A leucine juts from a loop of the JAB domain-containing protein of Rhizobiaceae, at a site otherwise rich in charged and polar side chains. That protein, possibly represented here by a single domain, was the target, and the binder was a 122-residue nanobody. All structures and binding effects described here were computed, and none was measured at the bench.

Target sequence: MDNIVLEWQPAKFVLIHLDCLKKMSRYTRGSERDREAGGIFLGNYRGLHTEITAITEPLPLDRRGRFVFDRNDPGHHQAARSAWTRSGRTTTFTGEWHTHPEDVPFPSSVDLGTWAELVKKSVDPLTFIILGWRSNWYGVGHGGRIYPARPVS

Starting nanobody: QVQLQESGGGSVQPGGSLTLSCAASGYTFSILNVGWFRQAPGKENEGVAAIWAVDGETTYADSVKGRFTISRDNAKDTVYLRMNSLKPEDTAIYYCASWRNRRGLILTKVYWGQGTQVTVSS

Numbering runs sequentially along each chain rather than by an antibody scheme. At the outset, the binder's framework residue Phe37 lay against target Leu61 and Pro74, and its Asp62 formed a salt bridge with target Arg35. CDR2 met target Leu61 and Asn72, while CDR3 reached target Pro74, His77 and Lys121. Every mutation was made in the binder, and each variant was compared with the baseline, the best design up to that point.

The first variant had histidine in place of Arg102, a CDR3 residue that grazed target Arg71 and Asn72. It ranked lower. No reliable pose emerged, and such faint original contacts did not explain the drop.

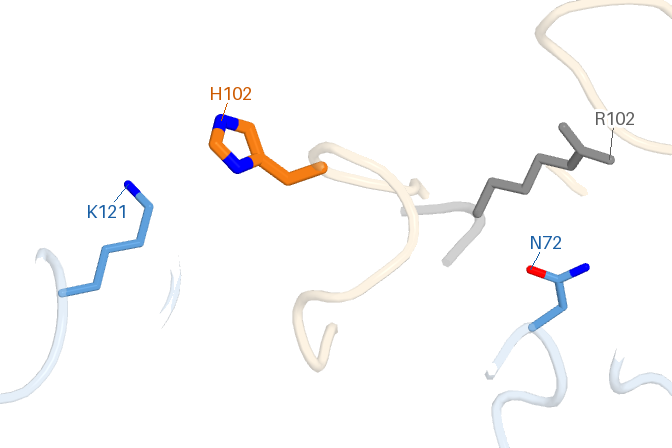
Histidine in place of Arg102, overlaid on the earlier pose near target Asn72 and Lys121, with the old side chain gray, the new one orange and target residues blue. In every panel, a dashed line is a polar contact in that particular model; the description keeps to bonds found in a majority of the models.

Next came serines in place of Ala50, Thr59 and Ile106, with tyrosine in place of Arg102. In CDR2, Ala50 had brushed target Leu61 and Thr59 had rested on it; in CDR3, Ile106 had leaned on target Lys121 and Arg102 had skimmed Arg71 and Asn72. Predicted binding was far worse. The placement was uncertain, and lost nonpolar packing was one possible cause.

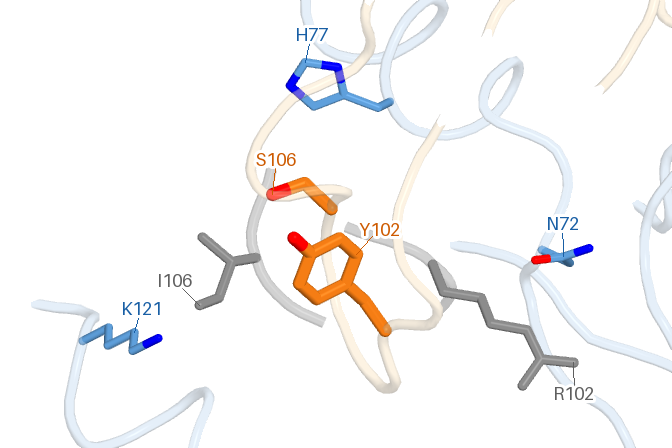
Serine in place of Ile106 and tyrosine in place of Arg102, with target Asn72, His77 and Lys121.

Phenylalanine was then tried alone in place of Ala50, at the edge of target Leu61. The variant ranked far lower. It had no dependable pose, perhaps because there was too little room for a ring.

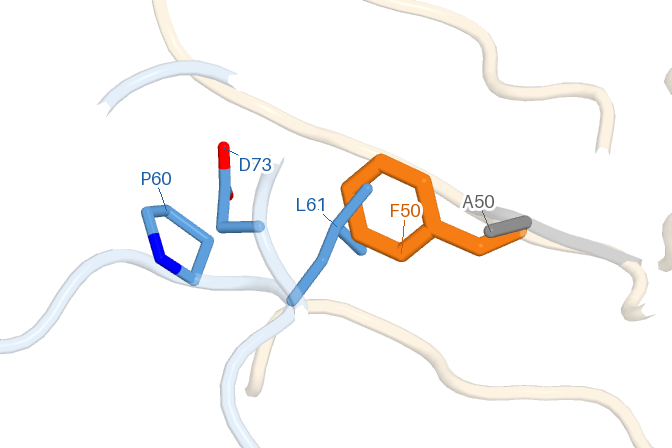
Phenylalanine in place of Ala50, overlaid on the earlier pose by target Pro60, Leu61 and Asp73.

Another variant combined asparagine in place of Thr59, histidine in place of Arg102, methionine in place of Leu105 and phenylalanine in place of Ile106. The old residues had lain against target Leu61, near Arg71 and Asn72, near Leu118, and against Lys121, respectively. It was predicted to bind worse. Its pose was unresolved, though the histidine had already been unfavorable alone.

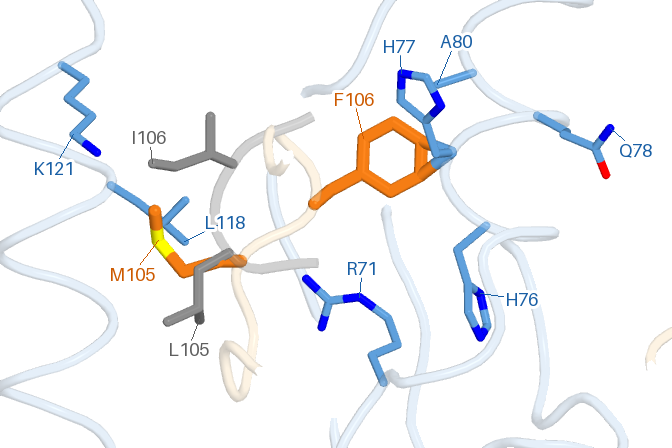
Methionine in place of Leu105 and phenylalanine in place of Ile106, with target residues including His77, Leu118 and Lys121.

Aspartate went in place of Leu107, which had packed from CDR3 against target His77. This variant ranked higher and became the baseline. The aspartate only grazed that histidine, so no new bond accounted for the gain. The loop may have settled differently: binder Arg103 now formed a salt bridge with target Asp70, and Ile106 rested on target Phe93.

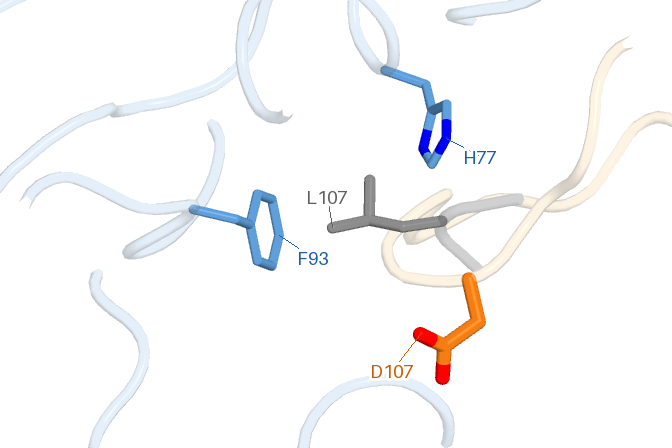
Aspartate in place of Leu107, with target His77 and Phe93.

With Asp107 carried forward, CDR3 received lysine in place of Arg103, alanine in place of Gly104, glycine in place of Leu105 and histidine in place of Val110. Arg103 had paired with target Asp70; the others had lightly touched target Arg71 and Leu118, His77, and Pro74, respectively. The ranking fell steeply. No credible pose was found, so keeping a positive charge at 103 had not sufficed in this company.

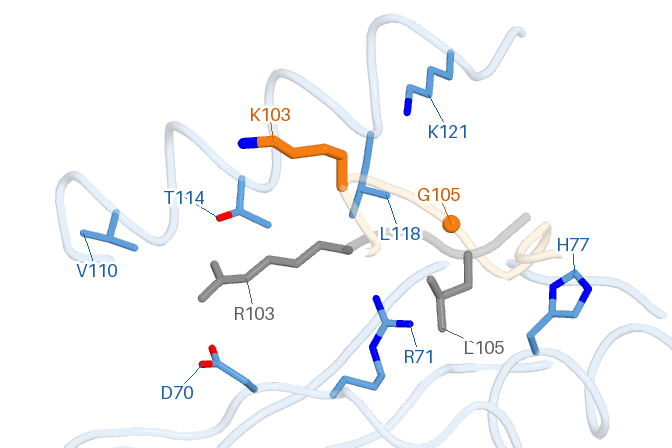
Lysine in place of Arg103 and glycine in place of Leu105, overlaid on the earlier pose near target Asp70, Arg71 and His77.

The following variant put aspartates in place of Thr59 and Gly104, serine in place of Leu105 and proline in place of Val110. Thr59 had sat on target Leu61, while the CDR3 residues had skirted target Arg71, Leu118, His77 and Pro74. It was predicted to bind much worse. The pose was unreliable; losing a glycine and adding a proline may have constrained the loop.

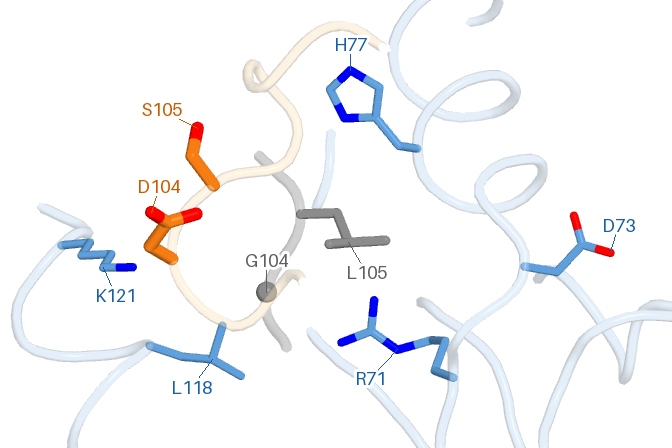
Serine in place of Leu105 and aspartate in place of Gly104, overlaid on the earlier pose near target Arg71, His77 and Leu118.

Serine in place of Ala50 was then joined by threonines in place of Gly104 and Ile106 and phenylalanine in place of Leu105. In this baseline Ala50 packed against target Leu61 and Ile106 against Phe93, with the other two just reaching target Arg71, Leu118 and His77. This design ranked far lower. It could not be placed with confidence, possibly because both nonpolar contacts had been given hydroxyl groups.

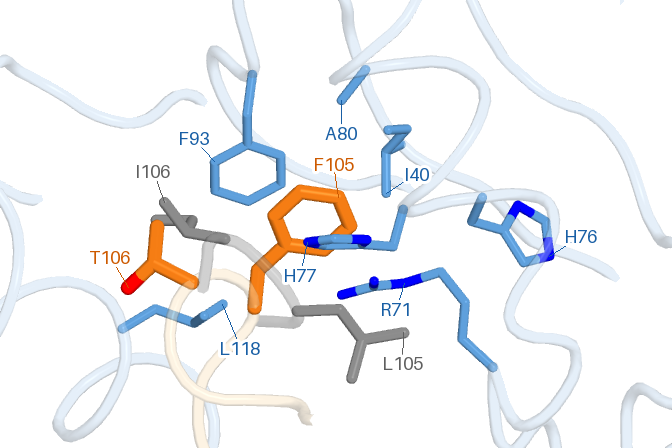
Phenylalanine in place of Leu105 and threonine in place of Ile106, with target residues including His77 and Phe93.

Aspartates in place of Glu57 and Asn101 came with histidine in place of Thr59 and isoleucine in place of Arg103. Glu57, in CDR2, had grazed target Arg63, and Asn101, in CDR3, had no lasting partner; Thr59 and Arg103 had met target Leu61 and Asp70. Binding was predicted to be much worse. No firm pose resulted, and trading positive for negative charge near target Asp70 may have contributed.

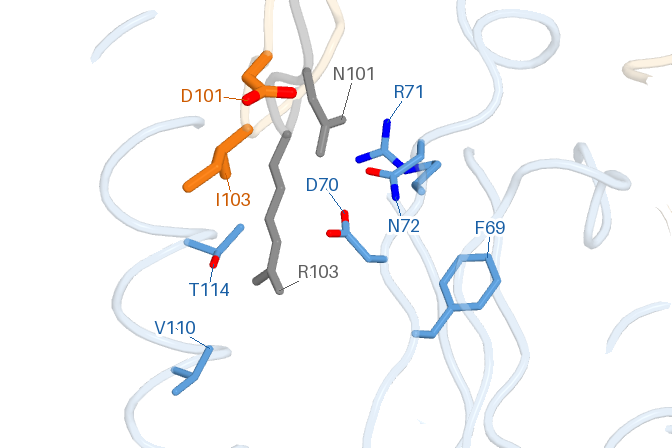
Isoleucine in place of Arg103 and aspartate in place of Asn101, with target Asp70, Arg71 and Asn72.

A further variant carried phenylalanine in place of Ala50, tyrosine in place of Glu57, valine in place of Thr59 and histidine in place of Thr108. Ala50 and Thr59 had flanked target Leu61, Glu57 had brushed target Arg63, and Thr108 in CDR3 had made a backbone hydrogen bond with target His77. It ranked far below the baseline. The pose was again doubtful, and the ring at 50, costly alone earlier, was a likely contributor.

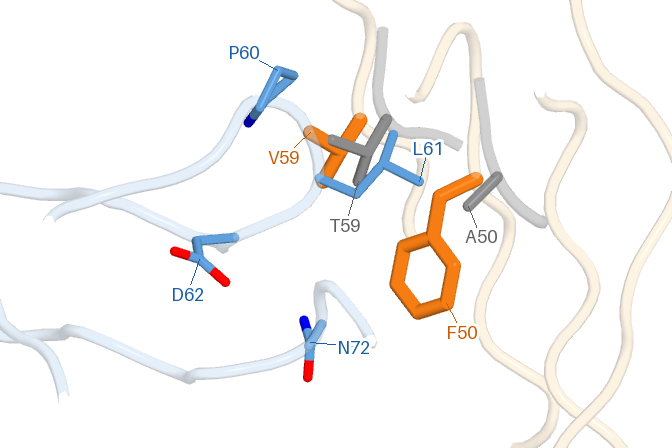
Valine in place of Thr59 and phenylalanine in place of Ala50, with target Pro60, Leu61 and Asn72.

CDR3 next took glutamine in place of Asn101, histidine in place of Arg103, glutamate in place of Leu105 and phenylalanine in place of Ile106. Asn101 had been unengaged, and the others had bridged to target Asp70, grazed His77 and packed on Phe93, respectively. The variant ranked lower. Glu105 gained a salt bridge with target Lys121 and a backbone hydrogen bond with target His77, whose bond to binder Thr108 changed form. Phe106 stayed on target Phe93 and Gln101 found no partner. His103 scarcely reached target Asp70, and that lost salt bridge plausibly outweighed the gains.

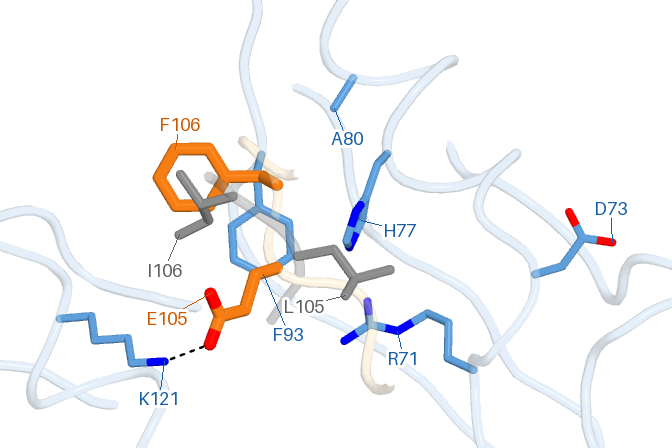
Phenylalanine in place of Ile106 and glutamate in place of Leu105, with target His77, Phe93 and Lys121.

Glutamate in place of Leu105, which had skimmed target His77, was also tested alone. Predicted binding was about the same, and the baseline stood. The salt bridge with target Lys121 formed again, but an exposed ion pair may barely repay the cost of shedding water.

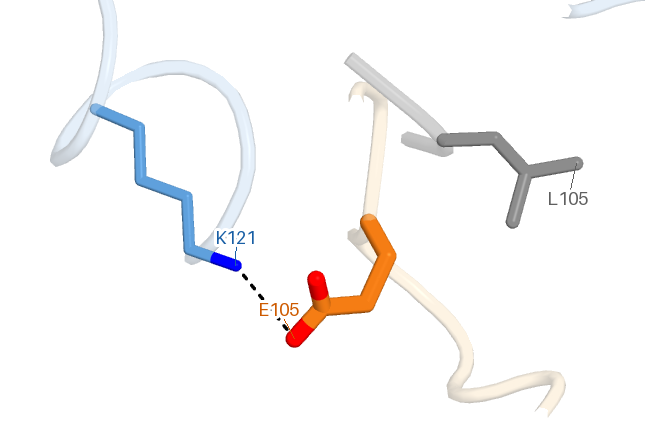
Glutamate in place of Leu105 beside target Lys121, with the old binder overlaid on the new pose.

Threonine in place of Arg103 altered only the salt-bridge partner of target Asp70. It was predicted to bind worse. No trustworthy pose remained, consistent with this contact needing a long, positive side chain.

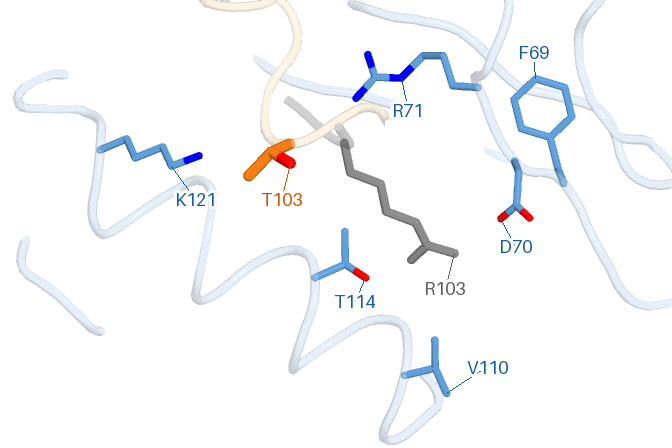
Threonine in place of Arg103, overlaid on the earlier pose near target Phe69, Asp70 and Arg71.

Then came glutamine in place of Ala50, arginines in place of Glu57 and Leu105, and valine in place of Gly104. Ala50 had pressed on target Leu61, and the rest had made glancing contacts with target Arg63, His77, Arg71 and Leu118. The design ranked much lower. Its pose was undetermined; crowding, or repulsion from target Arg63 and Lys121, could have been responsible.

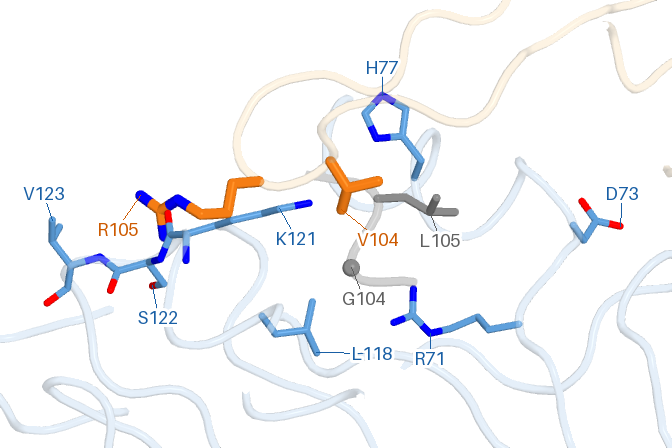
Valine in place of Gly104 and arginine in place of Leu105, overlaid on the earlier pose near target Arg71, His77 and Lys121.

Histidine was tried singly in place of Thr59, which rested on target Leu61. This was predicted to bind far worse. No convincing pose was obtained, suggesting that a rigid, polar ring suited this spot poorly.

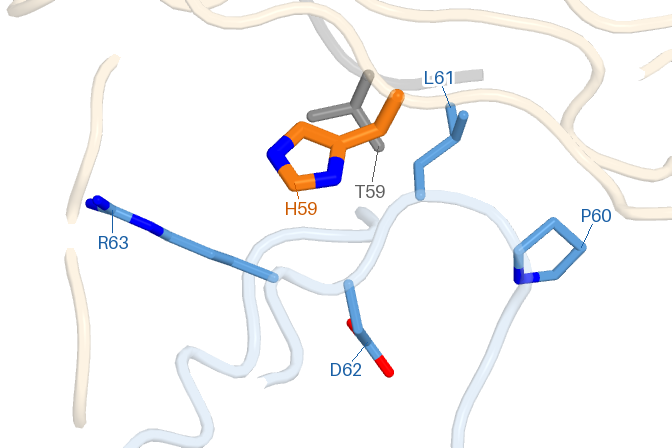
Histidine in place of Thr59, with target Pro60, Leu61, Asp62 and Arg63.

The next variant had asparagine in place of Trp52, leucine in place of Thr59, arginine in place of Asn101 and phenylalanine in place of Ile106. Trp52 in CDR2 had lain on target Asn72, Thr59 on Leu61 and Ile106 on Phe93, while Asn101 had no steady contact. It ranked far higher and became the baseline. Arg101 formed a salt bridge with target Asp70 and packed against Asn72, and Leu59 lay along target Arg63 and Asn72. Asn52 had no steady partner, Phe106 just reached target His77, and binder Asn33 gained a hydrogen bond to target Asn72. Removing the tryptophan may have opened room around that asparagine, but this variant alone could not apportion credit.

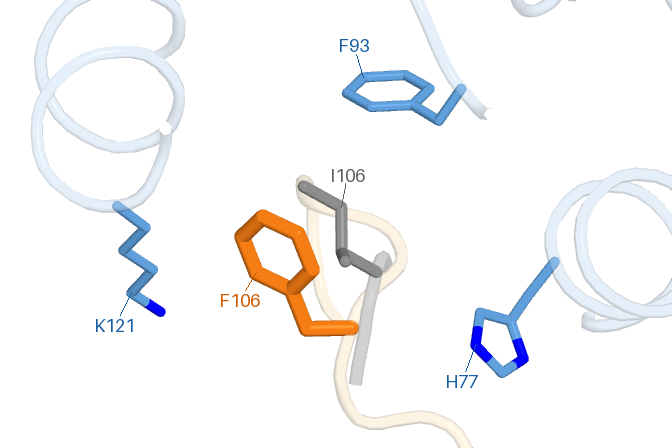
Phenylalanine in place of Ile106, with target His77, Phe93 and Lys121.

On that baseline, tyrosine went in place of Leu32, a CDR1 residue with no steady target contact. The ranking dropped sharply. The pose became uncertain, and the contacts offered no explanation.

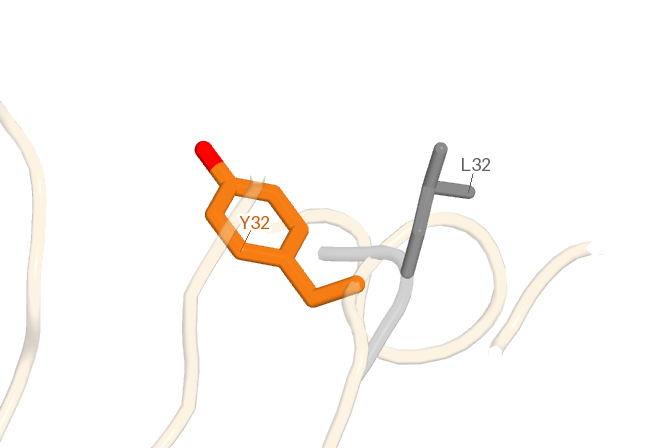
Tyrosine in place of Leu32, with no target residue close enough to be drawn.

Asparagine in place of Arg101 restored the original residue where the arginine had engaged target Asp70 and Asn72. Predicted binding was far worse. The asparagine held no lasting contact, suggesting that arginine's reach and charge were essential to this baseline's advantage.

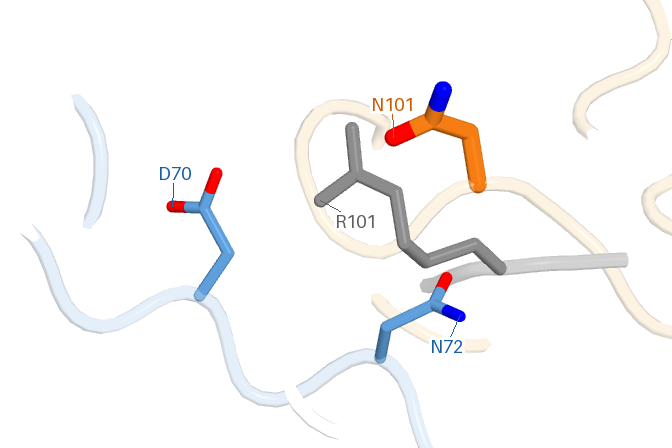
Asparagine in place of Arg101, with target Asp70 and Asn72.

The best design therefore carried Asn52, Leu59, Arg101, Phe106 and Asp107. It was predicted to bind far better than the starting nanobody, with moderate confidence in the modelled interface.

Final sequence: QVQLQESGGGSVQPGGSLTLSCAASGYTFSILNVGWFRQAPGKENEGVAAINAVDGETLYADSVKGRFTISRDNAKDTVYLRMNSLKPEDTAIYYCASWRRRRGLFDTKVYWGQGTQVTVSS

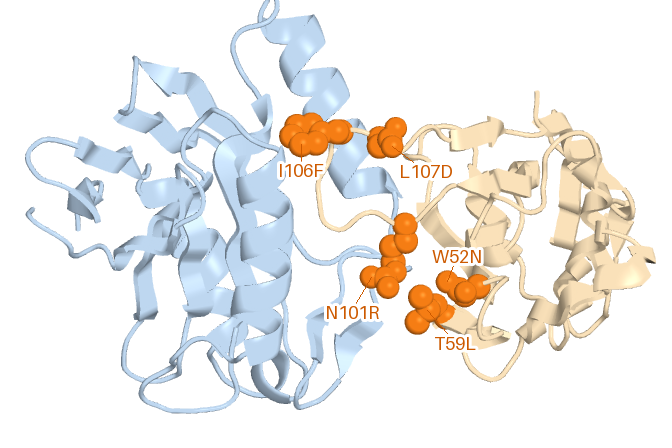
The whole final complex, target pale blue and binder pale orange, with side chains that differ from the start as orange spheres.

Above all, the predictions favored a long, positive side chain at target Asp70, supplied by binder Arg101 with Arg103 packed alongside. Target Asn72 took hydrogen bonds from binder Asn33 and Trp99 and packing from Leu59. Target Leu61 and Pro74 were covered by nonpolar residues, binder Phe37, Ala50, Trp99 and Val110. Binder Glu57 and Asp62 offered negative charges to target Arg63 and Arg35, and Thr108 kept its backbone hydrogen bond with target His77. At binder position 107, aspartate was preferred to leucine, whereas a salt bridge to target Lys121 added no evident benefit. The predictions argued against rings at binder positions 32 and 50, histidine at 59 or 102, and short, neutral side chains at 101 or 103. Every variant that replaced Gly104 also ranked far lower, though that mutation was never made alone.